Interviewer: A tryptophan stands out at this site on a DUF1844 domain-containing protein, amid helices and loops that mix nonpolar and charged side chains.

The target is: MTLQSGLTEDQLFDQLISSIVHTAWLALGRMKHPHTGKVETNLKQAAITIDMLDMLYKRLDRSLKPEEDAYLSSLLGELKDTYEEEIRRQSSGNSSDAPEANA

The starting antibody Fv is: VH: QVQLVQSGAEVKKPGSSVKVSCKASGGIFGYYAISWVRQAPGQGLEWMGGIIMSEGTANYAQKFQGRVTITADESTSTAYMELSSLRSEDTAVYYCARLDLLLPNSQFWGQGTLVTVSS VL: DIVMTQSPDSLAVSLGERATINCKSSQSVYNSVWKKFFLAWYQQKPGQPPKLLIYWASRRHSGVPDRFSGSGSGTDFTLTISSLQAEDVAVYYCQQLVDEPLTFGQGTKVEIK

Folding the sequences together gives this model.
Amino acid sequence: MTLQSGLTEDQLFDQLISSIVHTAWLALGRMKHPHTGKVETNLKQAAITIDMLDMLYKRLDRSLKPEEDAYLSSLLGELKDTYEEEIRRQSSGNSSDAPEANA
Amino acid sequence: QVQLVQSGAEVKKPGSSVKVSCKASGGIFGYYAISWVRQAPGQGLEWMGGIIMSEGTANYAQKFQGRVTITADESTSTAYMELSSLRSEDTAVYYCARLDLLLPNSQFWGQGTLVTVSS
Amino acid sequence: DIVMTQSPDSLAVSLGERATINCKSSQSVYNSVWKKFFLAWYQQKPGQPPKLLIYWASRRHSGVPDRFSGSGSGTDFTLTISSLQAEDVAVYYCQQLVDEPLTFGQGTKVEIK
Repeated sequence: MTLQSGLTEDQLFDQLISSIVHTAWLALGRMKHPHTGKVETNLKQAAITIDMLDMLYKRLDRSLKPEEDAYLSSLLGELKDTYEEEIRRQSSGNSSDAPEANA
Repeated sequence: QVQLVQSGAEVKKPGSSVKVSCKASGGIFGYYAISWVRQAPGQGLEWMGGIIMSEGTANYAQKFQGRVTITADESTSTAYMELSSLRSEDTAVYYCARLDLLLPNSQFWGQGTLVTVSS
Repeated sequence: DIVMTQSPDSLAVSLGERATINCKSSQSVYNSVWKKFFLAWYQQKPGQPPKLLIYWASRRHSGVPDRFSGSGSGTDFTLTISSLQAEDVAVYYCQQLVDEPLTFGQGTKVEIK
């Protein structure tokens, strides 16, 4: 007996991944919180959330469709890069005022 | 891979309307928008509007406001663009593009739909 | 609306030489939440949809050869092809994605001299 209430397994997987990713971007200060509109950074929570996604990706290794693998791999790369950027920003004592162009 | 498949080419008379479909296939996820971009023969790219698929919220360039309607059917992963009161200068290739809102480097483009408006 | 102006309109470059395309926006394309310039570069060949080359002004999209690079800040941006190859003959567009309508530059046609 399936417990599905109108959602396919692919749709359920999408909702799970999107929820984790949205939480990671929120913790990185790259999205506004939906109710407050505020941008807040919590690097401890970001690291935990990204590590959870990374763990899930590794455990699903041989179960992922090629497009799912590519998406998650790219997403983990972007999240980890942004985490490192944020660590560098906070280590250098920079405020969030003046962006620095990259070349 | 994710594919955006658009409906076929159309020949229309001035004053009529056209509705182009854009179906995303390939089992891809996420929180994304479908943008509509047109290109007249020998001309550049022109953004017309877009819709966030899960929210159904559409936005339009001012130039097309009142003539364009963009809609989404999330259950079939299909977006639609309808352009009314067609003129000869609306002759163009119409593209849809998928822009992921959680992964900024994730973009996919449809093959384009030629709409020819002639009397 | 943010106006995107590319220069030059066309460019002829010998094989193996450097091609440089400029894009100027009428106002800042910086997104303060993402902390990135929302500026993309596209390659378009005849009869094909545009192909993303660079996002966030300087990040190369996956699978794009190392000879393509993006740079710039504020309102002035550059796409550089360090060693032009035959397959690089195309029209190149910049696009801002910071504010709707998400406008494109007028395009730069790159040809082999």

How should we read what follows?

Designer: The structures and binding effects are all computed, and none is measured. That tryptophan is target Trp25. HC and LC denote the antibody's heavy and light chains, each numbered sequentially, and the CDRs are its binding loops.

Interviewer: What comes of HC aspartate 100 to asparagine with HC asparagine 105 to aspartate?

Designer: The pair is predicted to be severely damaging, so the start remains the running best. These CDR-H3 residues originally hydrogen-bond to target Tyr71 and Glu78, respectively. The variant cannot be placed reliably on the target. An aspartate facing Glu78 could be repelled, but the two mutations' effects cannot be separated.

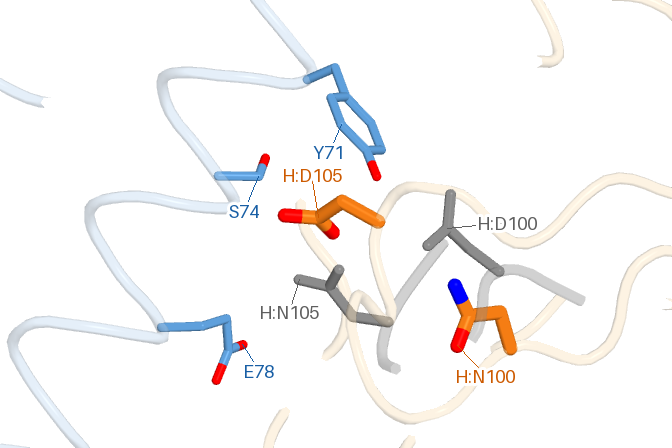
HC aspartate 100 to asparagine and asparagine 105 to aspartate, overlaid on the earlier pose, with old side chains gray, new ones orange, and target Tyr71, Ser74 and Glu78 blue. Here and below, any dashes link polar atoms that lie close in one sampled model; the text goes by what most predictions agree on, which may be fewer bonds.

Interviewer: And LC tryptophan 34 to phenylalanine?

Designer: That is expected to hurt. In CDR-L1, the tryptophan lies against target Trp25 and Arg30 and makes a backbone hydrogen bond to Arg30. Phenylalanine keeps only the Trp25 contact, the pose moves, and contacts with the target's tail are lost. The larger ring may be needed to span both residues.

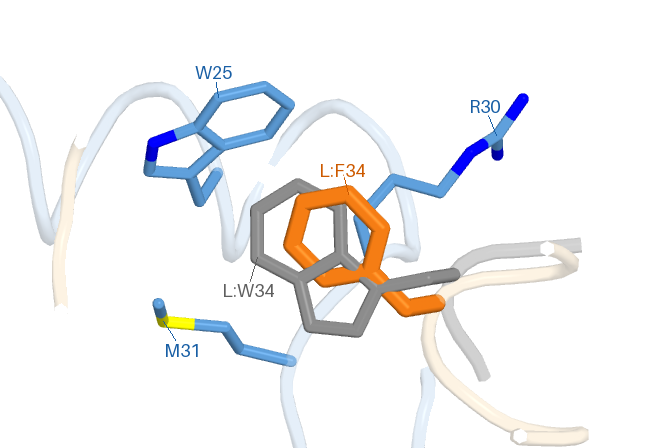
LC tryptophan 34 to phenylalanine, beside target Trp25, Arg30 and Met31.

Interviewer: What about HC leucine 102 to phenylalanine?

Designer: It is superior by the score and becomes the running best. This CDR-H3 leucine touches target Ser18, Val21, His22 and Met31, and its backbone hydrogen-bonds to Trp25. Phenylalanine retains all that and also packs against Trp25, so an aromatic ring probably fills this patch better. Elsewhere, LC Trp34 gains a hydrogen bond to target Arg30's backbone, while LC Tyr55 loses one to target Glu78.

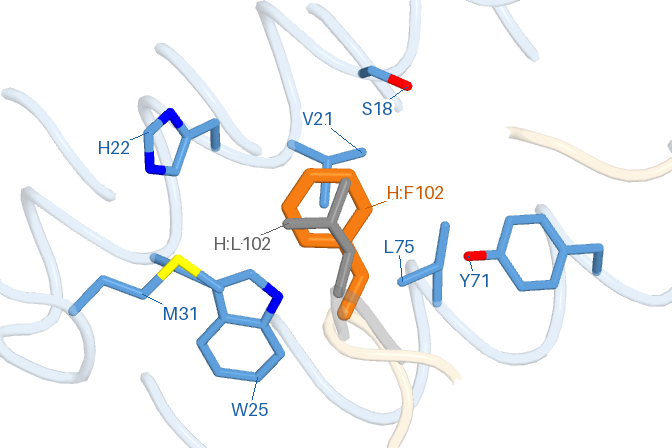
HC leucine 102 to phenylalanine, among target Ser18, Val21, His22, Trp25 and Met31.

Interviewer: How does HC phenylalanine 29 to leucine fare with LC lysine 36 to aspartate?

Designer: It is about level by the score and is not kept. In CDR-H1, leucine preserves the ring's contacts with target Phe13, Asp14, Tyr71 and Leu72, trading Ile17 for Glu68. The aspartate gives up the lysine's salt bridge to target Glu85, but LC Lys35 gains one to target Glu86, perhaps compensating.

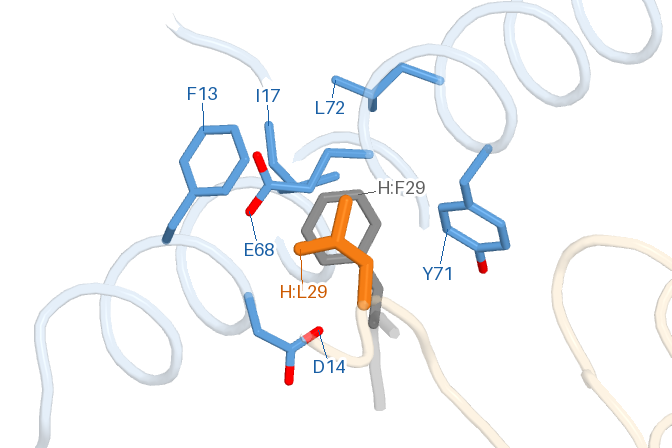
HC phenylalanine 29 to leucine, near target Phe13, Asp14, Ile17 and Tyr71.

Interviewer: Suppose HC phenylalanine 29 to leucine comes with HC leucine 103 to histidine.

Designer: That is expected to hurt badly, and no dependable pose emerges. HC Leu103, in CDR-H3, normally nestles among target Tyr71, Ser74, Leu75 and Glu78. Since HC Leu29 is tolerated in the previous pairing, suspicion falls on the polar histidine, though it is never tested alone.

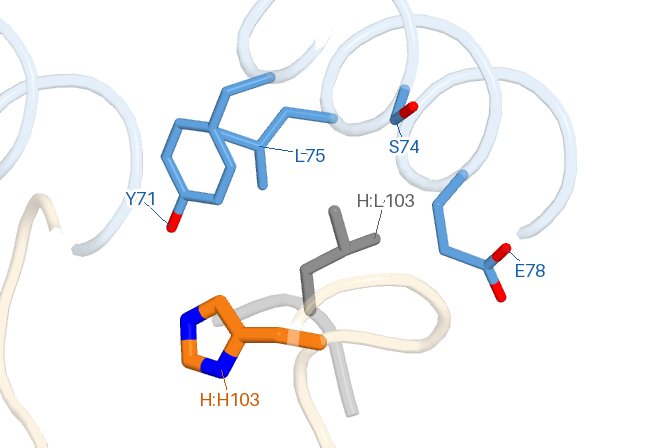
HC leucine 103 to histidine, overlaid on the earlier pose beside target Tyr71, Ser74, Leu75 and Glu78.

Interviewer: What of LC valine 33 to isoleucine plus LC lysine 35 to arginine?

Designer: They are predicted to be tolerated, without displacing the running best. Isoleucine keeps valine's contacts with target Arg30 and Val39 but exchanges Met31 for Lys32. Arginine adds salt bridges to target Glu86 and Asp97, yet sits near the target's positive Arg30 and Arg89. LC Lys36 loses its salt bridge and LC Trp34 its backbone hydrogen bond, so gains and losses may cancel.

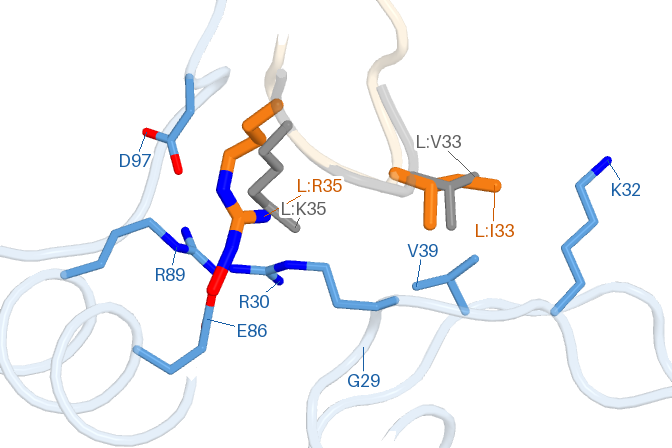
LC valine 33 to isoleucine and lysine 35 to arginine, with target Arg30, Val39, Glu86, Arg89 and Asp97.

Interviewer: And LC lysine 35 to arginine with HC glycine 30 to arginine?

Designer: The prediction is essentially unchanged, and neither is carried forward. In CDR-H1, glycine's backbone hydrogen bond to target Asp14 gives way to an arginine contact with target Gln15. LC Arg35 again pairs with target Glu86, but nearby like charges and the loss of LC Trp34's backbone hydrogen bond may offset that.

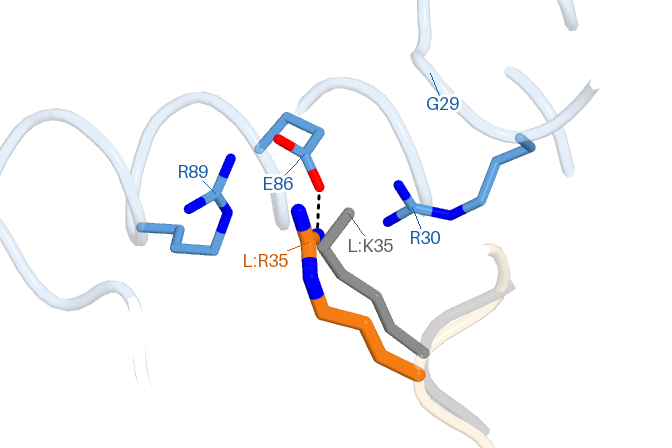
LC lysine 35 to arginine, near target Arg30, Glu86 and Arg89.

Interviewer: What if HC glycine 30 to arginine accompanies LC serine 58 to lysine?

Designer: That is predicted to be neutral, so the running best stands. Here HC Arg30 keeps the backbone hydrogen bond to target Asp14 and also rests against it. In CDR-L2, the lysine loses serine's hydrogen bond to the backbone of target Asn102 and finds no lasting partner.

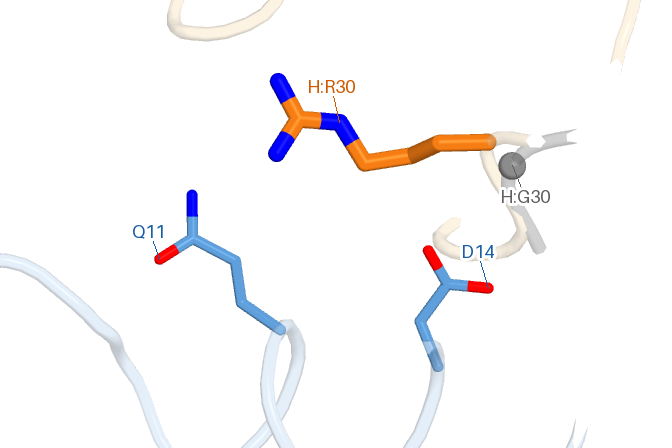
HC glycine 30 to arginine, beside target Gln11 and Asp14.

Interviewer: How about HC leucine 101 to glutamine with HC leucine 103 to phenylalanine?

Designer: The variant is far inferior by the score and has no trustworthy placement. HC Leu101 only grazes target Met31, whereas HC Leu103 sits against the helix bearing target Tyr71 and Leu75. Both variants with a ring at HC 103 fare badly, suggesting a shape restriction, although the glutamine may contribute here.

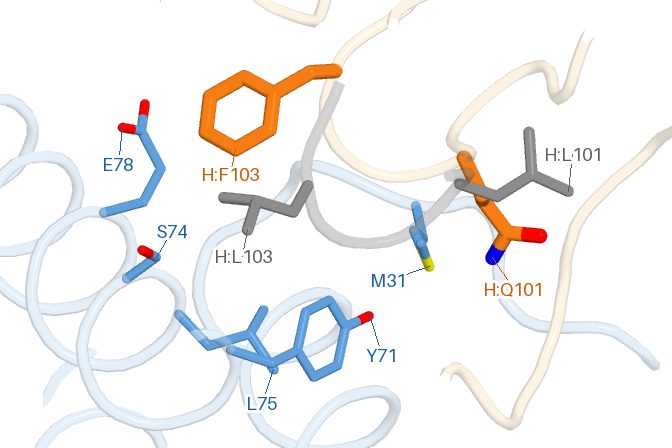
HC leucine 101 to glutamine and leucine 103 to phenylalanine, overlaid on the earlier pose with target Met31, Tyr71 and Leu75.

Interviewer: What follows from HC glycine 30 to serine and LC phenylalanine 37 to threonine?

Designer: Together they are predicted to be highly damaging. Beforehand, the glycine hydrogen-bonds to target Asp14 and the CDR-L1 phenylalanine touches target Pro99. Afterward the pose is too uncertain to read. Because HC 30 accepts arginine, losing the aromatic ring seems the likelier cause, but serine is not cleared.

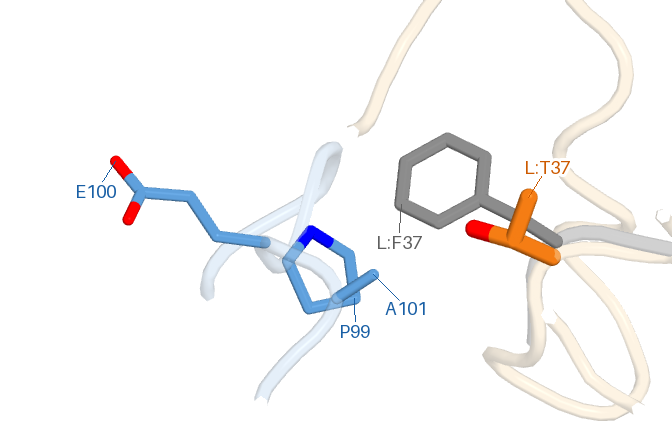
LC phenylalanine 37 to threonine, overlaid on the earlier pose near target Pro99, Glu100 and Ala101.

Interviewer: And HC glycine 27 to serine with LC valine 33 to leucine?

Designer: These are expected to help, and both join the running best. The CDR-H1 serine brushes target Glu67 and Glu68, where glycine brushes only Glu67. Leucine meets target Arg30, Met31 and Val39, just as valine does. Such similar contacts do not explain the gain, and neither mutation can claim it alone.

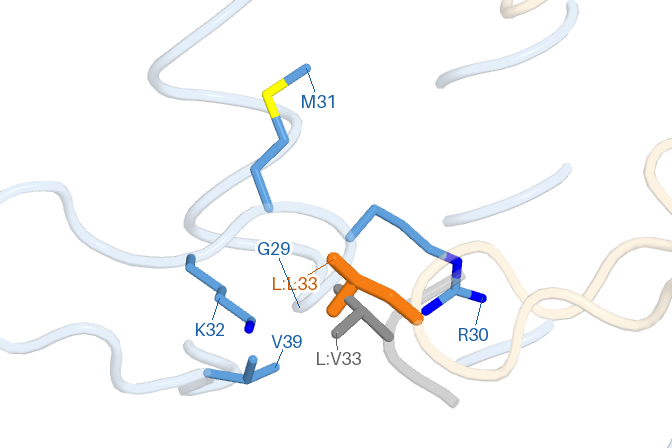
LC valine 33 to leucine, beside target Arg30, Met31 and Val39.

Interviewer: What happens with LC tyrosine 30 to leucine and LC leucine 33 to valine?

Designer: They are predicted to be tolerated, with no gain, so LC Tyr30 and Leu33 stay. Neither residue at LC 30 holds a consistent target contact in this comparison. Valine keeps target Arg30, Met31 and Val39 and adds Lys32, suggesting that this loop accepts several aliphatic shapes.

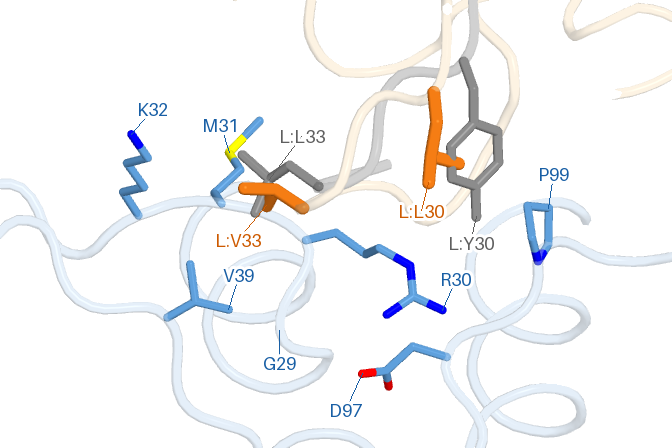
LC tyrosine 30 to leucine and leucine 33 to valine, with target Arg30, Met31, Lys32, Val39 and Pro99.

Interviewer: What do HC glycine 30 to arginine and LC serine 58 to lysine do on the present running best?

Designer: Now they are predicted to be advantageous, and both are kept. Arginine again adds packing to the backbone hydrogen bond with target Asp14. Lysine skims target Ala101, replacing a serine that by now has no stable partner, so the swap may cost less than before. HC Ile28 gains contact with target Phe13, while HC Phe29 loses target Leu72. The same pair can thus fare differently in different backgrounds.

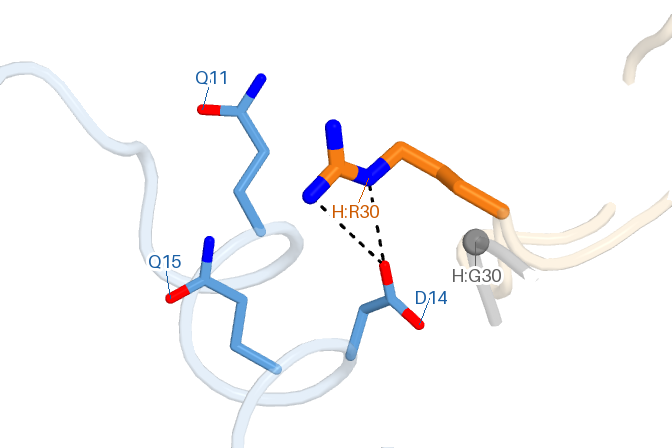
HC glycine 30 to arginine, near target Gln11, Asp14 and Gln15.

Interviewer: How about HC phenylalanine 29 to tyrosine with HC phenylalanine 102 to serine?

Designer: That is expected to hurt greatly. Tyrosine fails to hold the original ring's contacts with target Asp14, Ile17, Glu68 and Tyr71. Serine surrenders the patch around target Trp25, leaving a faint touch on His22, and the antibody shifts. Lost nonpolar packing is a plausible cause, at either position or both.

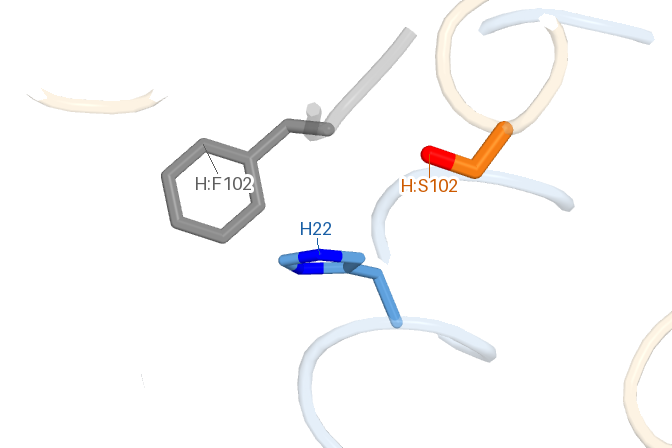
HC phenylalanine 102 to serine beside target His22, with the old binder overlaid on the new pose.

Interviewer: And LC leucine 33 to asparagine?

Designer: By the score, it is far inferior. Asparagine keeps contact with target Arg30 but loses Met31 and Val39, and HC Ile28 comes away from target Asp10 and Phe13. Asparagine is close to leucine in size, so its polar amide is probably what suits methionine and valine so poorly.

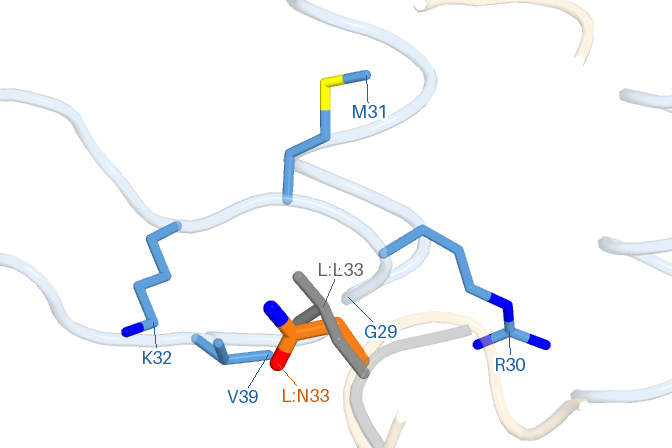
LC leucine 33 to asparagine, beside target Arg30, Met31 and Val39.

Interviewer: What about HC phenylalanine 29 to glutamate with LC lysine 35 to aspartate?

Designer: The combination is predicted to be very damaging. Glutamate replaces the ring's broad packing with glancing contacts at target Ser18 and Tyr71, and the target's acidic Asp14 and Glu68 may repel it. Aspartate removes the like-charge pairing with target Arg30 and Arg89 but touches only Arg89, and LC Trp34 loses its backbone hydrogen bond. Any benefit from that charge reversal is hidden.

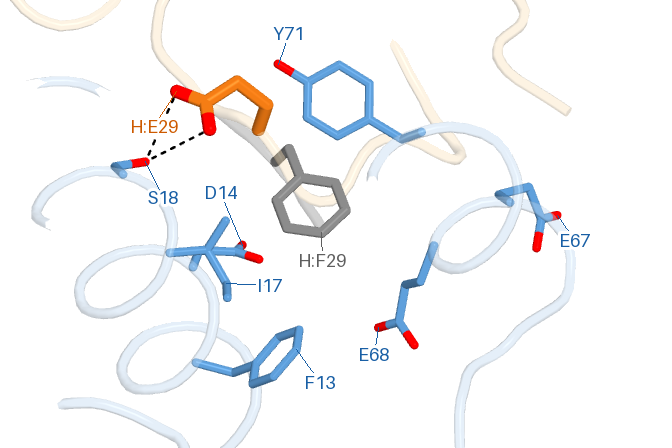
HC phenylalanine 29 to glutamate, among target Asp14, Ile17, Ser18, Glu68 and Tyr71.

Interviewer: What does HC aspartate 100 to serine do?

Designer: It is expected to hurt and is not kept. Both side chains hydrogen-bond to target Tyr71, but only aspartate also packs against it. The hydrogen bond alone seems insufficient, so aspartate's size or charge probably matters.

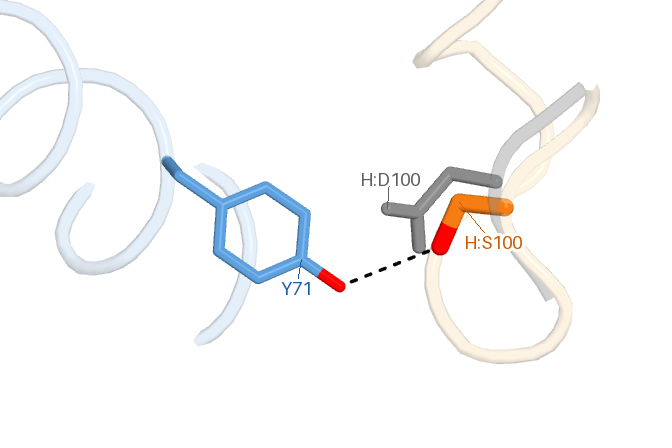
HC aspartate 100 to serine, beside target Tyr71.

Interviewer: Which design is best overall?

Designer: It carries HC glycine 27 to serine, glycine 30 to arginine and leucine 102 to phenylalanine, plus LC valine 33 to leucine and serine 58 to lysine. It is far superior to the start by the score, with a confidently predicted interface.

Its sequence is: VH: QVQLVQSGAEVKKPGSSVKVSCKASGSIFRYYAISWVRQAPGQGLEWMGGIIMSEGTANYAQKFQGRVTITADESTSTAYMELSSLRSEDTAVYYCARLDLFLPNSQFWGQGTLVTVSS VL: DIVMTQSPDSLAVSLGERATINCKSSQSVYNSLWKKFFLAWYQQKPGQPPKLLIYWAKRRHSGVPDRFSGSGSGTDFTLTISSLQAEDVAVYYCQQLVDEPLTFGQGTKVEIK

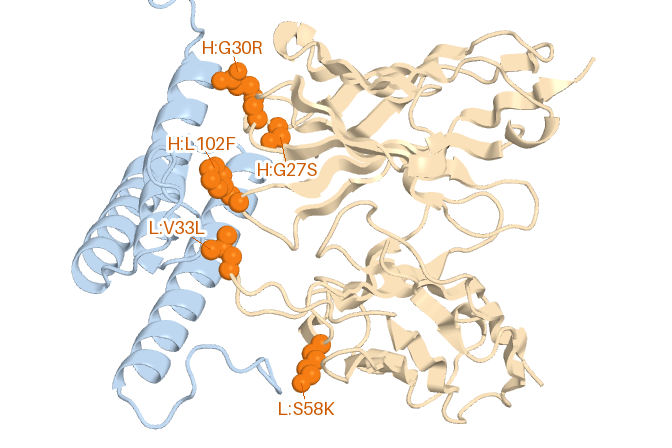
The whole final complex, with the target pale blue, the binder pale orange and side chains that differ from the start as orange spheres.

Interviewer: So what does this target want from a binder?

Designer: The predictions favor a CDR-H3 with phenylalanine at HC 102 against target Trp25, leucine at HC 103 against target Tyr71 and Leu75, and aspartate at HC 100 hydrogen-bonded to that tyrosine. Around target Arg30 and Met31, they favor tryptophan at LC 34 and an aliphatic residue at LC 33. HC 29 appears to need a nonpolar side chain, either phenylalanine or leucine.

Charged positions look more flexible. LC Lys36 and Arg59 form modelled salt bridges with target Glu85 and Glu78, but extra bridges from LC 35 bring no net gain in the pairings tried, and HC Arg30 with LC Lys58 helps in only one background.

The predictions argue against a polar residue at LC 33 and against shrinking LC Trp34 or HC Asp100. Less certainly, because the mutations come in pairs, they warn against rings at HC 103, serine at HC 102, tyrosine or glutamate at HC 29, aspartate at HC 105, and losing the ring at LC 37.